Reading a nanobody interface on a Reinekea quinone oxidoreductase

The surface this nanobody covers is a patchwork of helix, strand and loop on an FMN-dependent NADH:quinone oxidoreductase from Reinekea. It offers aromatic rings, small nonpolar side chains and exposed backbone. Nobody measured binding here: every structure and every outcome is a computational prediction.

Target: MKILAIQSGIFGDNSNSTKLVAQIATQMKQLHPDAELTHRDLTAQPLPYFDAELAVALSTPAAEQSEAQAALASLSSQLVDEVKNADILIIGVPMYNFGIPAQLKSWIDLICRAGLTFNYTATGPVGLLADRPVYIAAARGGMHEGKPSDSQTPFIKTVLGFLGLHDVRIVYAEGLAMGDDAKTESLQRFTKNLTALV

Starting nanobody: QVKLEESGGGLVQAGRSLRLSCAASEHTFGVDSMGWFRQAPGKERESVAVISVSTGTTSYADSVKGRFTISRDNAKKTLYLQMNSLKPEDTAVYYCAAIWSFRGFKMSWGQGTQVTVSS

Backbone model:
């Protein structure tokens, strides 16, 4: 069993979402003691932003790529392979300015590859990733779940579903900036809800 | 602005073959997929075959699977559709399309080439 843990908190080990990713990973290792855990730390190893150069590189056949294009395409292919090889995904998704972290968006852009993770077919676009559990640790200072201010949840479900990942299990930890008692209650609820989903 | 030009259409007997070509007259920056679509009289345009530009991964409509082959010559930047074992129901205007998936599946279309299959 292979587990891929994506860490996207900009404060690294001090990020609540990164701590929650570690908690999910610990519970998965308890359920699957032989599991191999791989980390992708987007704060420690930043990815390039999706720009015209990257878009062109990812749509250029390998035989026609420049050295710079080949490096970008190789990075994207490495990230795709990490996802394809994982039986379980764990993704930390803190809320920054109502959205996902910029580095997590870069990771998403780099794994959206025509012919590798999706294809445009005769009946429209189809995801090419085999479905598998995706645990989302959604960490937020305020309260957003079920409200219009939660633009993250529909975005994450849409993009993962587009790639073929439909078993998306979102576990929320909200109110983390609303005082110590609220934070403690939120983390206890996260643990309870996570246990029910595994 | 991408301009796509189809060629190779015509009148052909059922059971015979045709090869369609599509040339781009301008740069296709960011185009990640290309395809052939068709529209018969009184019907909606439908997808026939699609190919990923970077990987060569192909997909076909069930009605043409095993008979049609999409391919791309990367050096010439030309898209092809080899149509074998043609049937009267394949009669349509065939359109070449360039697709930018990251732009909400933006498409640019050619003017189309008529394929008519007689029995």

Residues are numbered sequentially along each chain, without an antibody numbering scheme. All mutations are in the binder. Each variant is built on and compared with the template, the best design so far, which at first is the starting nanobody.

Ser52 in the binder's CDR2 hydrogen-bonds to the backbone of target Ala114. How would Ser52Arg change engagement with the target? It is predicted to weaken engagement sharply. No reliable binding arrangement emerges, perhaps because a long, charged side chain cannot fit so close to the target's backbone.

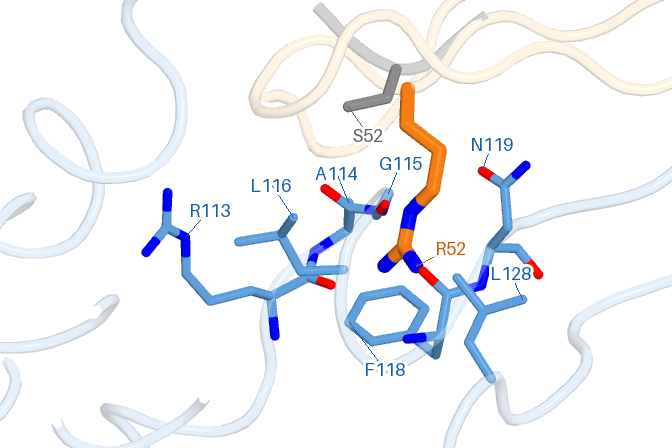
Ser52Arg laid onto the template's pose near target Ala114, Gly115 and Asn119, with the old side chain gray, the new one orange and target residues blue. The close-ups each come from a single predicted structure, whose polar contacts are dashed; a bond that most other predictions lack is treated as absent in the text.

What happens if the same serine, bonded to target Ala114, takes the mutation Ser52Thr? Predicted binding improves, and this variant becomes the template. Threonine rests against Ala114 and hydrogen-bonds to target Asn119. Binder Ser59 gains a bond to the target's Ala122 backbone, while binder Ser54 and Thr55 each lose a contact. The added methyl probably supplies packing while the hydroxyl remains available.

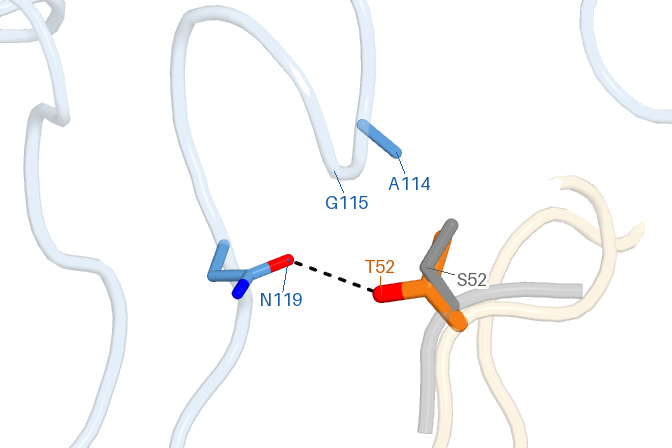
Ser52Thr with target Ala114, Gly115 and Asn119.

Thr57 in CDR2 only grazes target Asn119. If the binder carried Thr57Arg, would binding get stronger? No, it is expected to weaken. Arginine finds no lasting partner, and the binder sits differently on the target, so even a lightly engaged position may be unable to take a large charged group.

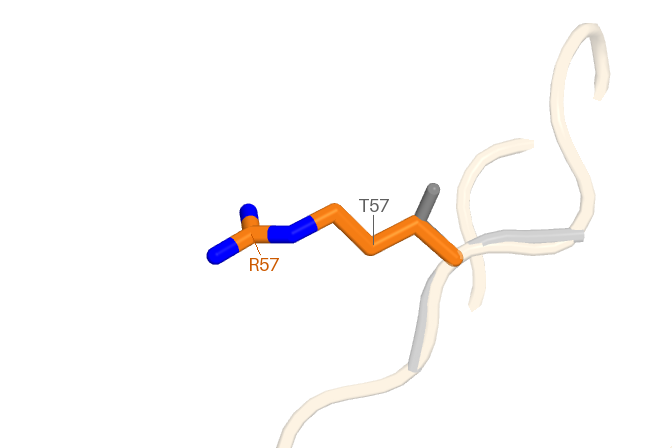
Thr57Arg, with the old binder laid onto the new pose and no target residue close enough to draw.

Val53 in CDR2 lies against target Pro61. Is the Val53Asn variant a poorer binder than the template? Yes, it is modelled as poorer. Asparagine merely brushes target Ser59 and Pro61, and binder Phe29 loses target Val56, although binder Phe105 gains target Phe118. A polar amide is probably a poor partner for proline's hydrocarbon ring.

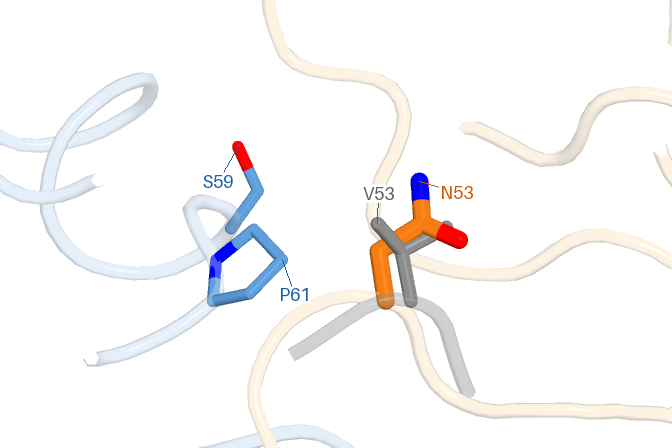
Val53Asn with target Ser59 and Pro61.

Ser101 in CDR3 touches target Phe118. How would Ser101Gln affect engagement? Computed engagement weakens. Glutamine keeps Phe118 and bonds to the target's Cys112 backbone, but the surrounding contacts reshuffle: binder Asp32, Ser47 and Val50 lose their packing, while new contacts form with target Tyr120 and Thr121. The longer side chain may gain its bond at the expense of the overall fit.

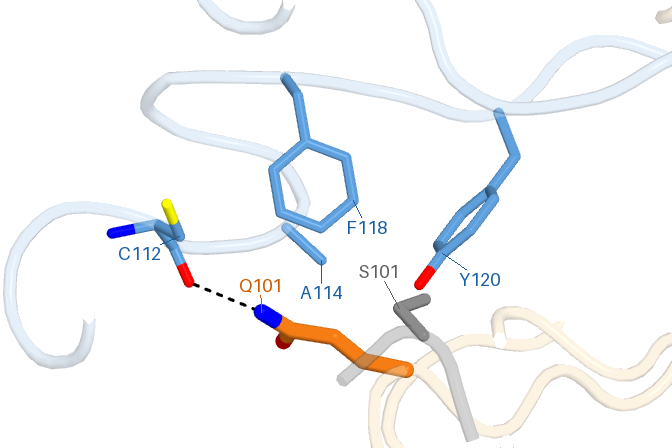
Ser101Gln with target Cys112, Ala114, Phe118 and Tyr120.

In CDR2, binder Ser54 touches target Ser59, while binder Ser59 touches target Thr121 and bonds to the Ala122 backbone. What happens to binding with Ser54Tyr/Ser59Phe? It gets much weaker in the prediction, which finds no convincing placement. Two rings replacing small serines could crowd the interface, but neither mutation can be blamed individually.

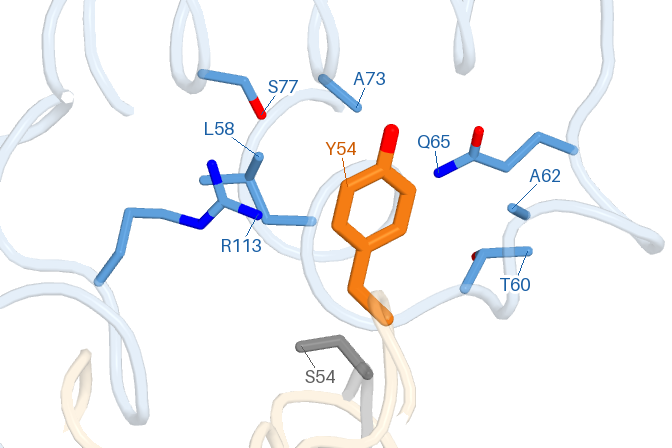
Ser54Tyr with target Leu58, Thr60, Ala62, Gln65 and Arg113.

Asp32 in CDR1 sits against target Ala114, and binder Ser59 still holds target Thr121 and Ala122. Would Asp32Tyr/Ser59Gly make binding stronger? No, predicted binding falls steeply, and the complex cannot be modelled with confidence. Tyrosine adds bulk and removes a charge, while glycine gives up a side chain, so either or both could be responsible.

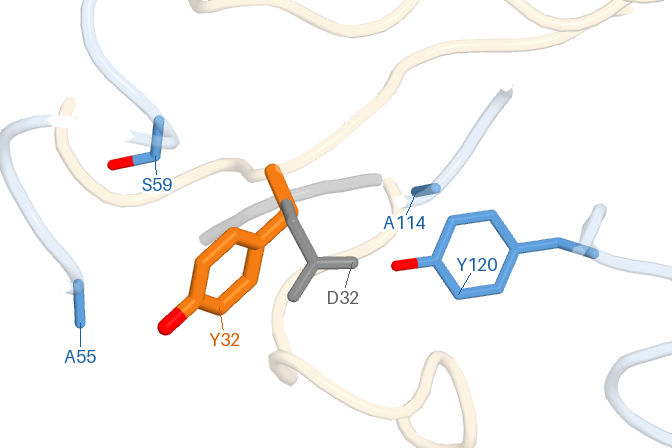
Asp32Tyr with target Ala55, Ser59, Ala114 and Tyr120.

Ser33 in CDR1 makes only glancing contact with target Tyr120. Is the Ser33Trp variant a poorer binder? No, it is predicted to be about equivalent, and the template stays. Tryptophan spreads over target Ala114, Phe118, Asn119 and Tyr120 and hydrogen-bonds to Asn119. However, binder Thr52 and Thr55 lose their packing on target Ala114 and Gly115, which may cancel the gain.

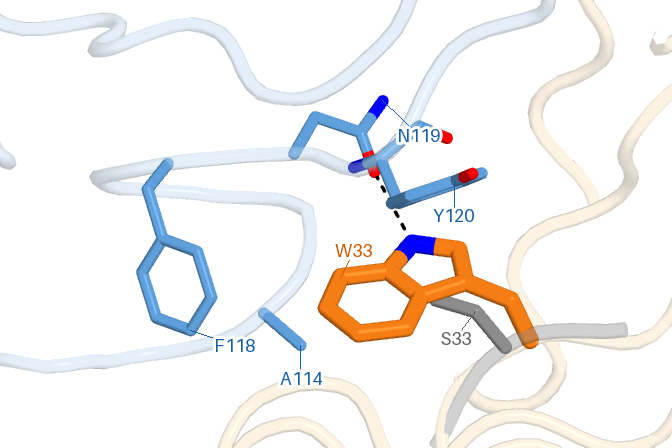
Ser33Trp with target Ala114, Phe118, Asn119 and Tyr120.

In CDR3, Phe102 meets target Phe50 and Ala55, and Phe105 meets target Tyr120, Pro125 and Phe162. How would Phe102Trp/Phe105His change engagement? It is expected to weaken it. Tryptophan keeps the same partners, while histidine trades Pro125 for target Phe118 and a hydrogen bond to Tyr120. Two CDR2 contacts also disappear. A more polar ring may suit this greasy patch less well, though the tryptophan could equally be at fault.

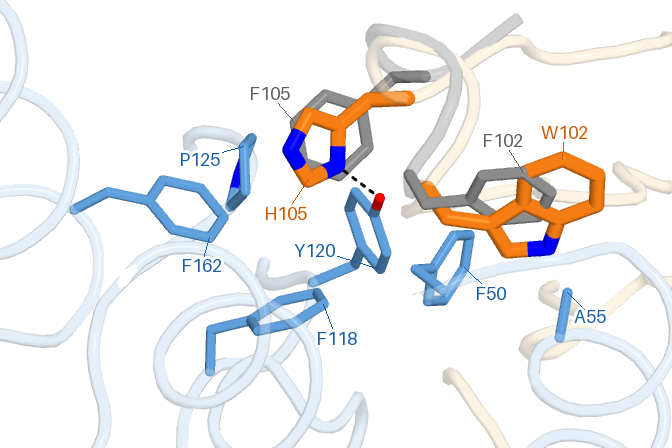
Phe102Trp/Phe105His with target Phe50, Ala55, Phe118, Tyr120, Pro125 and Phe162.

Phe29 in CDR1 leans on target Val56. What happens to binding with Phe29Ile? Predicted binding is roughly unchanged, and the mutation is not kept. Isoleucine scarcely reaches Val56, which suggests that close packing here contributes little.

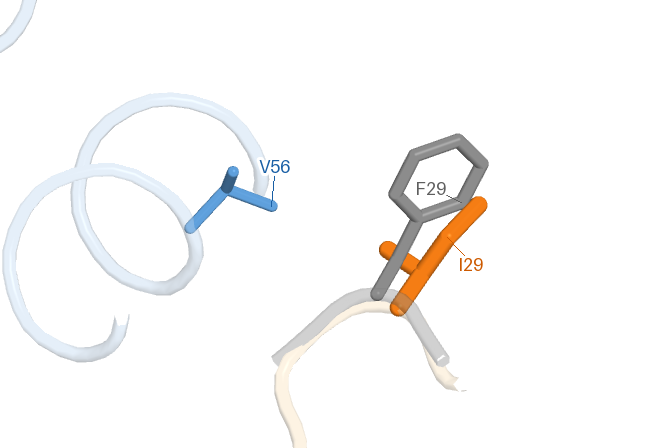
Phe29Ile with target Val56.

Met107 in CDR3 rests on target Tyr120. If the binder carried Met107Phe, would binding get stronger? Yes, it is predicted to, and this variant becomes the template. The partner is still Tyr120, so the gain presumably lies in the quality of the contact: a flat, rigid ring may fit against tyrosine better than flexible methionine does.

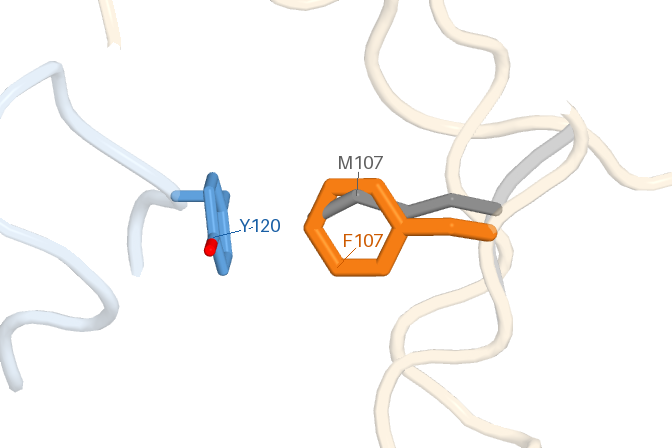
Met107Phe with target Tyr120.

Binder Val53 still adjoins target Pro61. Is the Val53Ile variant a poorer binder than the template? No, the model rates them about equal, and valine stays. Isoleucine keeps the proline contact. Together with the asparagine result, this suggests that nonpolar character matters here, while an extra carbon adds little.

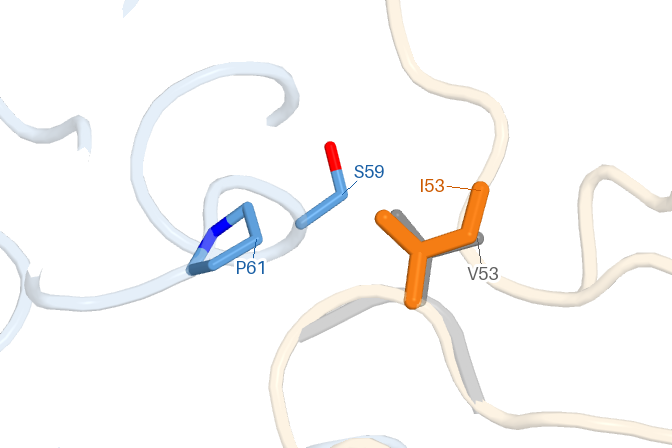
Val53Ile with target Ser59 and Pro61.

In CDR1, Val31 skims target Ser59 and Asp32 touches target Ala114. How would Val31Thr/Asp32Leu change engagement? It weakens computed engagement greatly. Threonine still skims Ser59, leucine reaches both Ala114 and target Phe118, and binder framework residue Asn74 loses target Glu64. These modest changes do not explain so large a drop, although this is another variant that fares badly without Asp32.

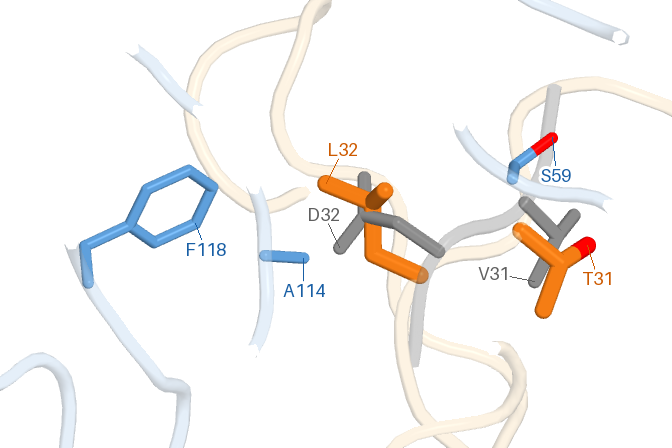
Val31Thr/Asp32Leu with target Ser59, Ala114 and Phe118.

In CDR2, Thr55 now hardly reaches target Ala114 and Gly115, while Ser59 contacts target Thr121 and the Ala122 backbone. What happens with Thr55Leu/Ser59Val? Predicted binding improves, and both mutations enter the template. Leucine settles against target Leu116, and valine against target Asn119 and Thr121. Binder Ser54 gains backbone bonds to target Thr60 and Ala62, and binder Phe37 meets target Tyr120. Some contacts go, including the hydrogen bonds to target Ala122 and Asn119. Better nonpolar packing plausibly outweighs them, though the credit belongs to the pair.

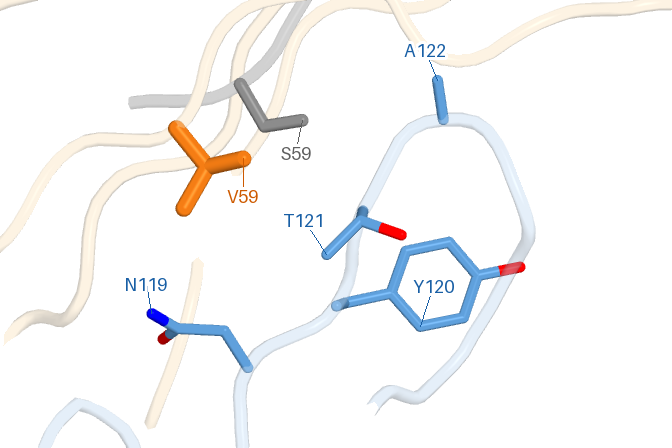
Ser59Val with target Asn119, Tyr120, Thr121 and Ala122.

The binder's new Leu55 lies on target Leu116. Would Leu55Ala make binding stronger? No, it is expected to weaken drastically. Alanine keeps no stable contact, and neighboring Ser54 loses its backbone bond to target Ala62. Leucine's reach probably helps anchor the loop in this template.

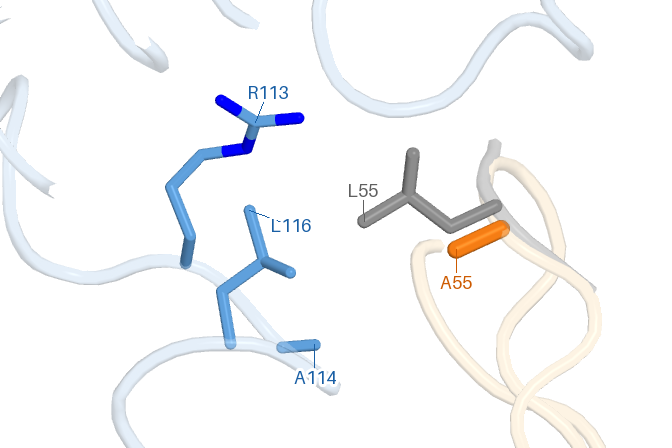
Leu55Ala with target Arg113, Ala114 and Leu116.

Binder Asp32 remains against target Ala114. Is the Asp32Ile variant a poorer binder? Yes, far poorer by prediction, with no trustworthy docked structure. This time the mutation stands alone, and it agrees with the paired tyrosine and leucine variants. The position may need a small polar or charged residue, though the Ala114 contact does not reveal why.

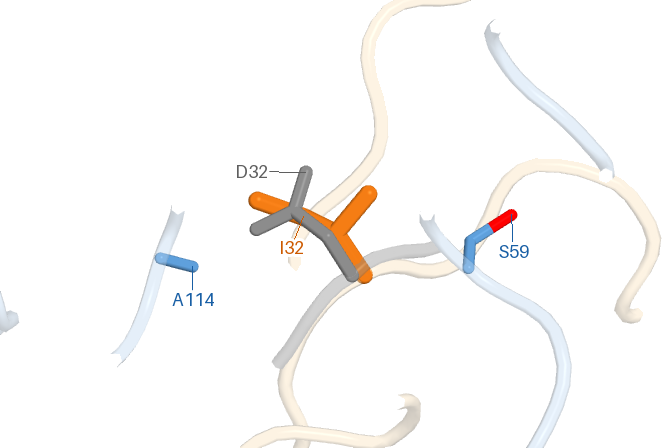
Asp32Ile laid onto the template's pose near target Ser59 and Ala114.

Binder Ser54 now hydrogen-bonds to target Gln65 and to the backbone of target Thr60 and Ala62. How would Ser54Gly change engagement? Modelled engagement is essentially unchanged, and serine stays. Glycine only brushes the target from Leu58 to Ala62, but binder Leu55 gains target Arg113 and Gly115. That extra packing may make up for the lost bonds.

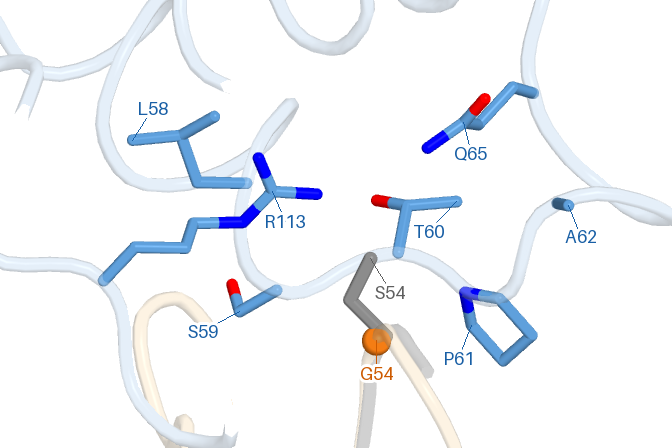
Ser54Gly with target Leu58 through Ala62, Gln65 and Arg113.

The best design overall carries Ser52Thr/Thr55Leu/Ser59Val/Met107Phe. It is predicted to bind far better than the starting nanobody, with a confidently modelled interface.

Final nanobody: QVKLEESGGGLVQAGRSLRLSCAASEHTFGVDSMGWFRQAPGKERESVAVITVSLGTTVYADSVKGRFTISRDNAKKTLYLQMNSLKPEDTAVYYCAAIWSFRGFKFSWGQGTQVTVSS

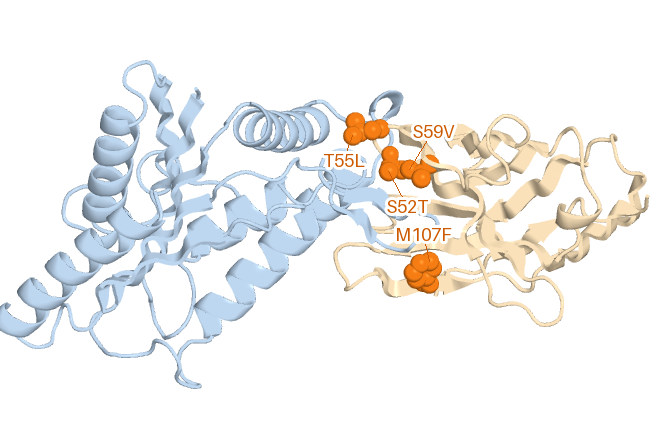
The final complex, with the target pale blue, the binder pale orange and side chains that differ from the start as orange spheres.

On this target, the predictions favor close nonpolar packing in two areas. One centers on target Tyr120, which is met by binder Phe37, Val50, Phe105 and Phe107, with binder Phe102 covering target Phe50 and Ala55. Phenylalanine is preferred to methionine at 107, and the phenylalanines at 102 and 105 are best kept. The other area is covered by CDR2, which does well with threonine at 52 against target Ala114, valine or isoleucine at 53 against target Pro61, leucine at 55 against target Leu116, and valine at 59 against target Asn119 and Thr121.

The predictions also favor keeping binder Asp32, Ser101 and a small residue at 54, while positions 29 and 33 tolerate the changes tried. They argue against arginine at 52 or 57, asparagine at 53, alanine at 55, glutamine at 101, hydrophobic replacements at 32, and aromatic rings at both 54 and 59. Added contacts appear to help only when the surrounding fit can accommodate them.